Mutating a nanobody against a CENP-V/GFA domain protein

The target was a CENP-V/GFA domain-containing protein from Pseudomonadota.

Target sequence: MSTSYSGGCACGAVRYNVSGEPVAMVDCQCRQCQRESGTGHQSHMVFMAAEVEIHGSTSAWEMTGDGGTLKRPAFCPTCGSPVFMTFPATPDIFILRPASLDQPEHYKPTLVTWTEAAQAWDHVDPTAASFPRMPPAG

Starting nanobody, numbered sequentially along the chain: QVQLVESGGGLVQAGGSLRLSCAASGFSISRKLMYWYRQAPGKEREWVAAILSSESSTEYADSVKGRFTISRDNAKNTVYLQMNSLKPEDTAVYYCYVNLRRAYWGQGTQVTVSA

A model of the two together, with the target as the first chain:
Amino acid sequence: MSTSYSGGCACGAVRYNVSGEPVAMVDCQCRQCQRESGTGHQSHMVFMAAEVEIHGSTSAWEMTGDGGTLKRPAFCPTCGSPVFMTFPATPDIFILRPASLDQPEHYKPTLVTWTEAAQAWDHVDPTAASFPRMPPAG
Amino acid sequence: QVQLVESGGGLVQAGGSLRLSCAASGFSISRKLMYWYRQAPGKEREWVAAILSSESSTEYADSVKGRFTISRDNAKNTVYLQMNSLKPEDTAVYYCYVNLRRAYWGQGTQVTVSA
């Protein structure tokens, strides 16, 4: 009935448990996501209405997405690992960084966004639906 | 049954202080993401502060940073918002929020800051 996802940072100082069902799994190749992740895209395991428990302390910073949305990526201040992202204006949304999962094989992206900004060396899943920018609002 | 009940609002002169409480029941606030929001008349509800896991994992809107402090007391199952150096633009109804696989909001507490 309830699915739970555990994970944390590389050094173990931050641990989490997230109960809920992901509503989307998206790789974004925009320049902002490239800089935030340190590689060619950032991965988003998206939850609405999740129950989140966090052990340890995280740091976060604030950035503005293309639509003007404030986003707060969180990372371990000891080892720098990105772990999740939150949205001040829409607290229902919680995004896990799939590389921080104890079982990262649960991440199966079906959508790639901002492919027009993609670096030639970044090879994402060719079977995922892809969009040059954000897909049309639904 | 999950409930959030805010208290501690009132009328205060500019420059003054208030401490808001959000008493939670039906769940433990320990390690939960807990938030304060506010809504002024005629405006959209806006985020004020968040506490993620401990007091070292706190976040604030720019408009209140340095003046407001969010904290929690797990033994009392209560989240606090200490508001210092209050300004008339802080006048609003203040709400506590948590997501426990569904959104829960308190009924709010009125803060009015007079010039």

All structures and effects on binding described here were computed, not measured.

The first design combined Y97N and A103K in CDR3, and its predicted affinity was lower than that of the starting nanobody, the initial baseline. Tyr97 had rested against target Pro91, whereas the smaller Asn made no lasting contact. Lys103 formed a salt bridge with target Asp92, which Ala had not reached, but the new charge pair evidently did not make up for the costs.

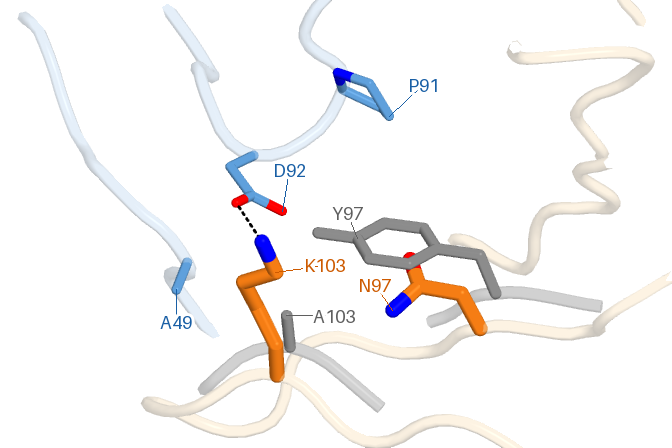
Y97N and A103K near target Ala49, Pro91 and Asp92, with old side chains in gray, new ones in orange and target residues in blue. These views use one predicted model apiece and draw its polar contacts as dashes; a bond that most other predictions lack is treated as absent in the text.

L33R in CDR1 with S56N in CDR2 was predicted to be severely damaging, and the complex could not be modelled reliably. Leu33 had sat against target Val52, Ile54 and Phe94, while binder Ser56 only grazed target Ser57. Putting a charged Arg into that hydrophobic patch is the likelier cause, although the mutations were not tested separately.

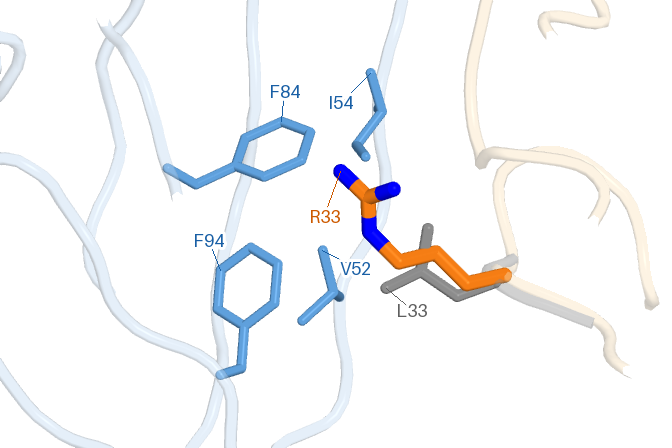
L33R overlaid on the baseline pose, beside target Val52, Ile54, Phe84 and Phe94.

With R31L in CDR1 and L100M in CDR3, predicted affinity fell sharply and no dependable binding mode emerged. Arg31 had lain along target Glu53 and His55, hydrogen bonding to His55 and pairing its backbone with Ile54. Leu100 had contacted target Glu51. A greasy Leu may suit the polar surface at position 31 poorly, but the more flexible Met100 could share the blame.

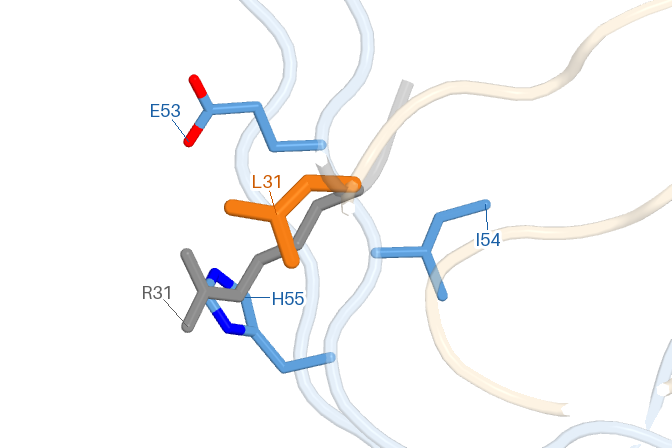
R31L beside target Glu53, Ile54 and His55.

Y97N paired with A103S was predicted to be advantageous and became the baseline. Asn97 kept the contact with target Pro91, and Ser103 brushed target Ala49. Nearby, binder Asn99 gained a hydrogen bond to the Pro91 backbone and a contact with Asp92. Binder Leu52 also picked up target Ile54 as Leu33 let go of it. This design differed from the first only at position 103, so alongside Asn97, Ser was favored over Lys, perhaps because a small residue let CDR3 settle more closely.

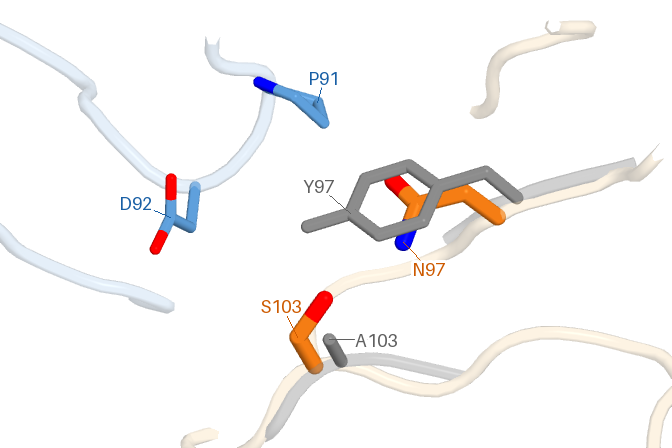
Y97N and A103S with target Pro91 and Asp92.

Next came S57T in CDR2 and the reversion N97Y, which together were predicted to destabilize the complex. Binder Ser57 had hydrogen bonded to the backbone of target Thr58, and Thr bonded to target Ser57 instead. Tyr97 still touched Pro91, but binder Tyr35 lost its contact with that proline and Asn99 lost its hydrogen bond to it. Those losses may explain the decline, and the baseline was kept.

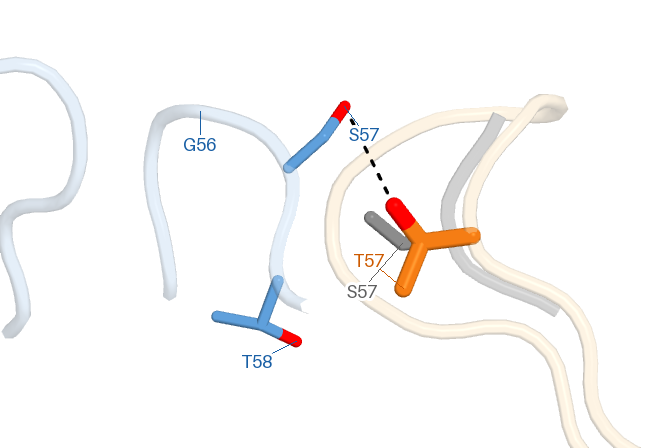
S57T next to target Gly56, Ser57 and Thr58.

Y35T in CDR1, with N99L and R101T in CDR3, gave a much lower predicted affinity and an uncertain placement on the target. Thr lacks the ring that Tyr35 had laid against target Pro91, and Leu cannot make Asn99's side-chain hydrogen bonds. Arg101 had paired its backbone with target Ala49. Several neighboring contacts were put at risk together, so no single mutation can be blamed.

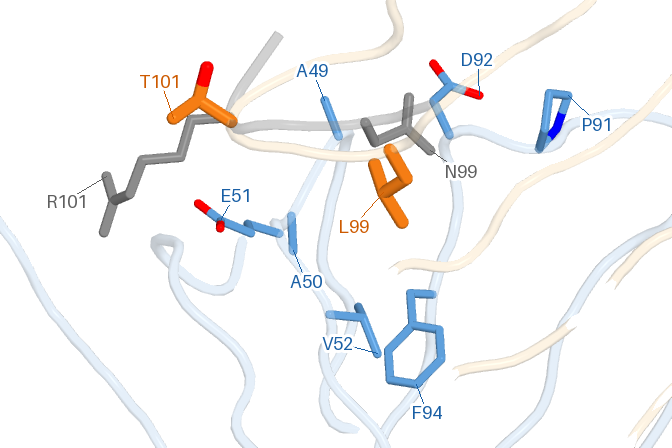
R101T and N99L overlaid on the baseline pose, near target Ala49, Glu51, Pro91 and Asp92.

The CDR3 pair N99A and R102G was predicted to destabilize the complex greatly, leaving no trustworthy model. Arg102 had made only glancing contact with target Ala49. Asn99 had touched Ala49 and Asp92 and bonded to the Pro91 backbone, linking two target loops. Ala has no amide to maintain that link, which makes it the stronger suspect.

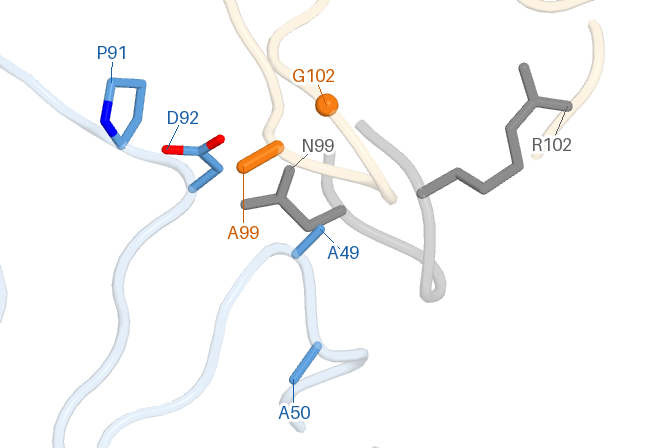
N99A and R102G among target Ala49, Ala50, Pro91 and Asp92.

For Y35S, S57T and R101S, spread over all three CDRs, predicted affinity was far lower, and the binding mode was unresolved. In the baseline these positions had met target Pro91, Thr58 and Ala49, respectively. Once again Tyr35 and Arg101 had both been swapped for small polar residues, suggesting that at least one of those large side chains mattered.

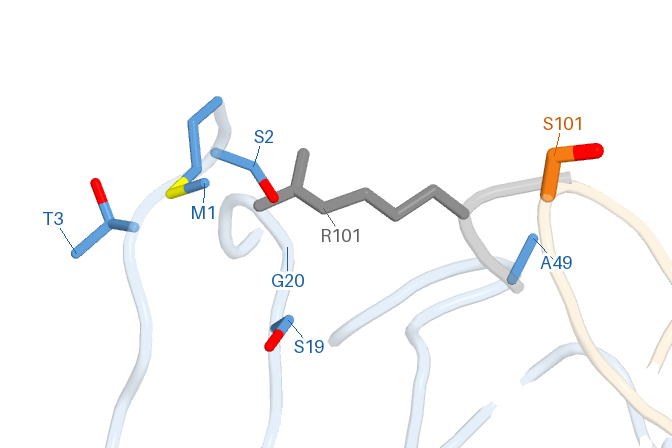
R101S near target Ser2, Ser19 and Ala49.

R31S, S53G and R102G, one in each CDR, raised the predicted affinity, and all three were carried forward. Ser31 gave up Arg's contacts with target His55 but touched Glu53 and kept the backbone pairing with Ile54. Gly53 lost Ser's hydrogen bonds to target Ile54 and Gly56. However, binder Ser54 now paired its backbone with Ile54, and binder Glu55 settled against target Gly56 and Ser57. Gly102 made a backbone hydrogen bond with target Ala49. Smaller residues plausibly let the main chains approach each other, although the gain belongs to the three as a set.

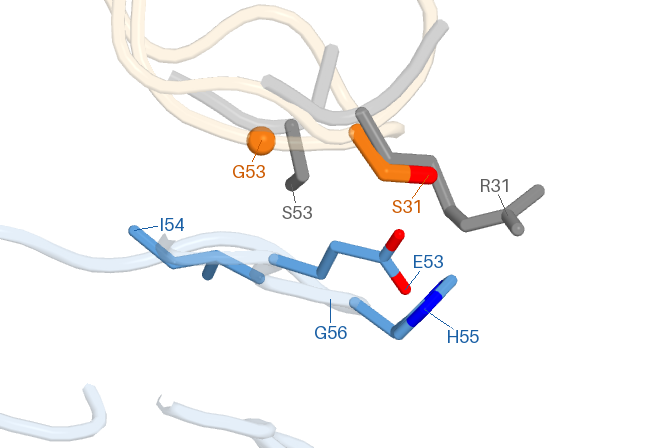
R31S and S53G along target Glu53, Ile54, His55 and Gly56.

S57T together with N99A was predicted to be damaging relative to this new baseline. Thr57 lost the hydrogen bond to the target Thr58 backbone and only skimmed that loop. Ala99 still touched target Ala49 but could not bond to Pro91. Elsewhere, binder Leu52 came away from target Phe84, and Arg101 lost a hydrogen bond to target Ser2.

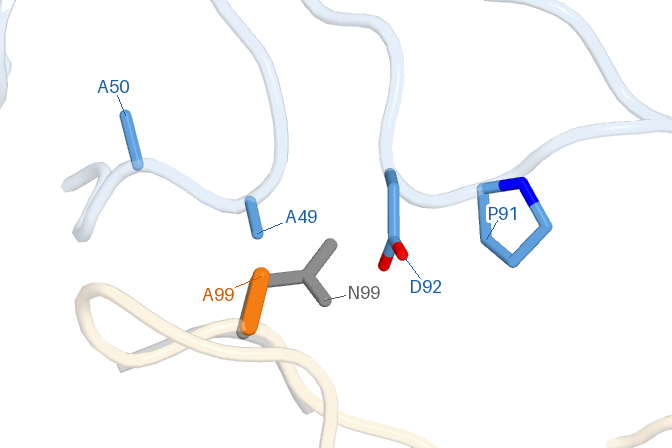
N99A with target Ala49, Ala50, Pro91 and Asp92.

L52I and S57T, both in CDR2, were predicted to stabilize the complex and entered the baseline. Leu52 had leaned on target Phe84, while the beta-branched Ile lay against Ile54 instead. Thr57 again touched the target only lightly. Binder Ser54 traded a hydrogen bond to the target Gly56 backbone for a hydrogen bond and close contact with His55. The improved fit along the target strand is a reasonable explanation, though neither mutation was tried alone.

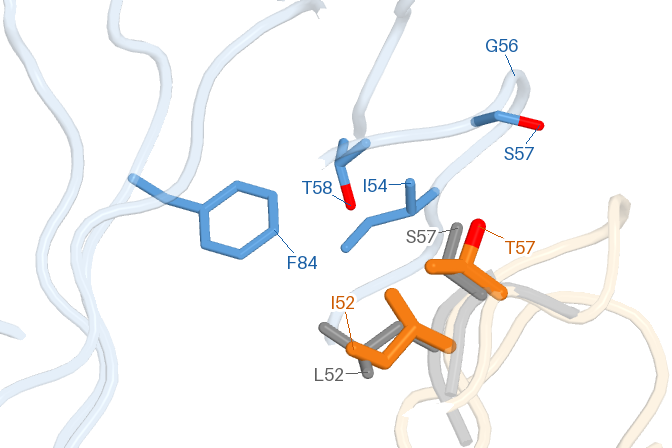
L52I and S57T near target Ile54, Gly56, Ser57, Thr58 and Phe84.

When E55G in CDR2 was combined with N99A, predicted affinity dropped steeply. Gly55 replaced Glu's packing against target Gly56 and Ser57 with hydrogen bonds from its main chain. Ala99 retained target Ala49 but lost Asp92 and the bond to Pro91. The salt bridge from binder Lys32 to target Glu51 also disappeared. Ala99 had now accompanied a decline with several different partners, pointing to the value of the Asn amide.

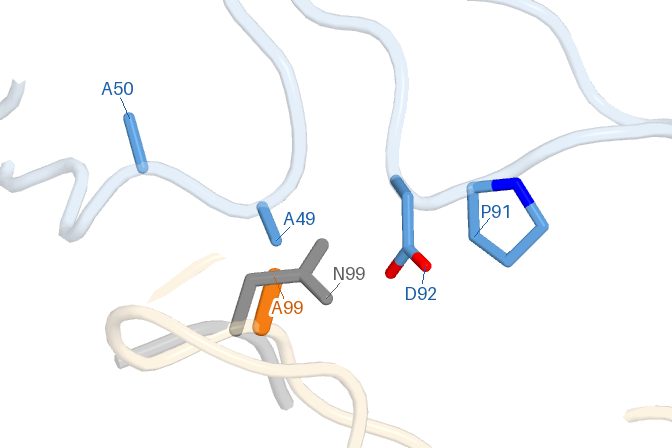
N99A between target Ala49 and Ala50 and the Pro91 and Asp92 loop.

K32F in CDR1 plus T57I in CDR2 was predicted to be highly damaging, with no credible docked structure. Lys32 had formed salt bridges with target Glu51 and Glu53, while Thr57 was peripheral. Phe offers nothing to those carboxylates, so losing the positive charge probably mattered most.

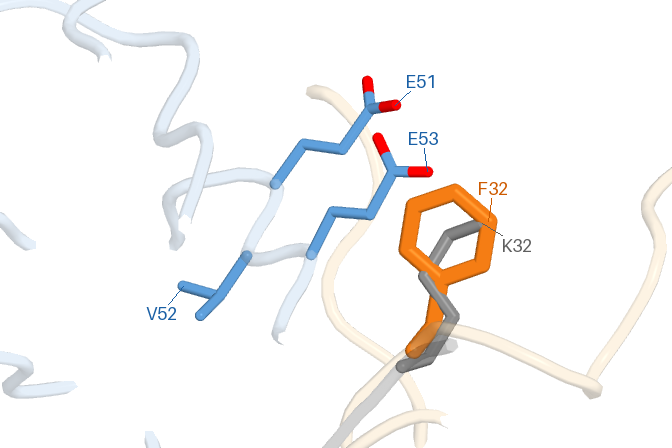
K32F facing target Glu51, Val52 and Glu53.

K32R with N99V lowered the predicted affinity. Arg32 preserved the salt bridges to both target glutamates, though it no longer packed closely against Glu53. Val99 touched target Ala49, Pro91 and Asp92 but lacked the hydrogen bond. Binder Gly102 also lost its bond to Ala49, as did binder Ser54 to His55. Keeping the charge and filling the space seemed insufficient without those polar contacts.

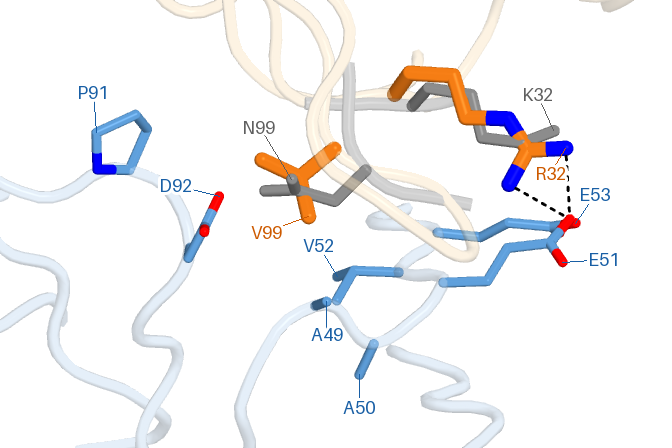
N99V and K32R near target Ala49, Glu51, Glu53, Pro91 and Asp92.

E55G and S56G in CDR2, together with N97Y, were predicted to be tolerated, with essentially no change, so the baseline stayed. Gly55 paired with the target Gly56 backbone, and position 56 remained out of contact. Tyr97 touched target Pro91, and both it and Asn99 bonded to the Asp92 backbone. These gains apparently offset the loss of binder Tyr35's contact with Pro91 and binder Ser54's with His55. Gly55 was thus acceptable here, which casts further suspicion on Ala99 in their earlier pairing.

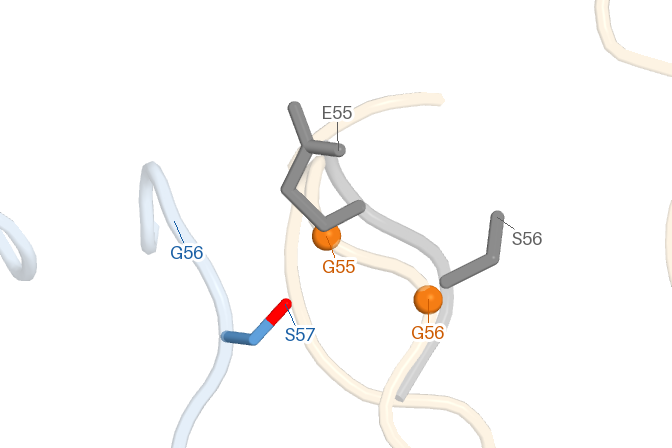
E55G and S56G beside target Gly56 and Ser57.

S31Q and N99W were predicted to destabilize the complex severely, and the models gave no convincing arrangement. Ser31 had sat close to the target strand at Glu53 and Ile54, but the longer Arg had also fitted there, so size alone hardly argues against Gln. A bulky Trp in Asn99's place between target Ala49 and Pro91 is the more probable problem.

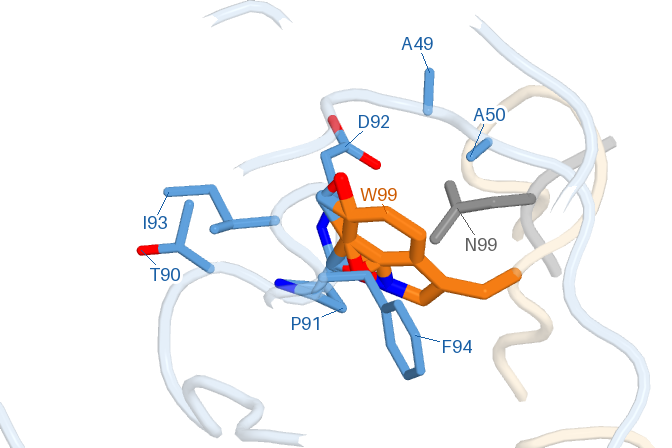
N99W among target Ala49, Thr90, Pro91, Asp92 and Phe94.

The best design overall was the baseline reached with L52I and S57T. It carried R31S, L52I, S53G, S57T, Y97N, R102G and A103S, had a confidently modelled interface, and had a much higher predicted affinity than the starting nanobody.

Final sequence: QVQLVESGGGLVQAGGSLRLSCAASGFSISSKLMYWYRQAPGKEREWVAAIIGSESTTEYADSVKGRFTISRDNAKNTVYLQMNSLKPEDTAVYYCNVNLRGSYWGQGTQVTVSA

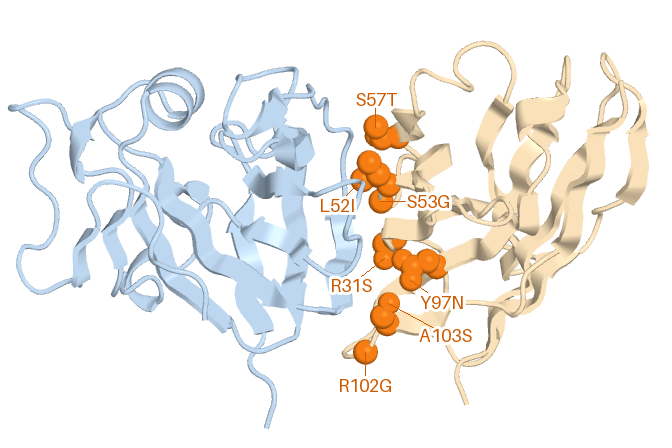
The final complex, with the target in pale blue, the binder in pale orange and side chains that differ from the start as orange spheres.

For this target, the predictions favor a binder that hugs the strand from Glu51 to His55 and grips the loop around Pro91. Along the strand, they favor a positive residue at binder position 32 facing Glu51 and Glu53, hydrophobic Leu33 and Ile52 against Phe94 and Ile54, and backbone pairing with Ile54 from binder positions 31 and 54. Small residues at binder positions 31, 53, 102 and 103 appeared in the improved designs and may help the main chains meet.

At the loop, the models favor binder Tyr35, Tyr37 and Trp105 around target Pro91, and especially Asn99 bonding to the backbone there. Every design that replaced Asn99 fared worse, although each carried another mutation too. Binder Arg101 and Gly102 held target Ala49 through their backbones, and framework Trp47 and Glu59 engaged target Arg72, though those two were never varied. Binder positions 55 to 57 and 97 looked more forgiving. The predictions argue against a charge at position 33, losing the charge at 32, shrinking Tyr35 and Arg101 together, nonpolar or bulky residues at 99, and Lys at 103 despite its salt bridge.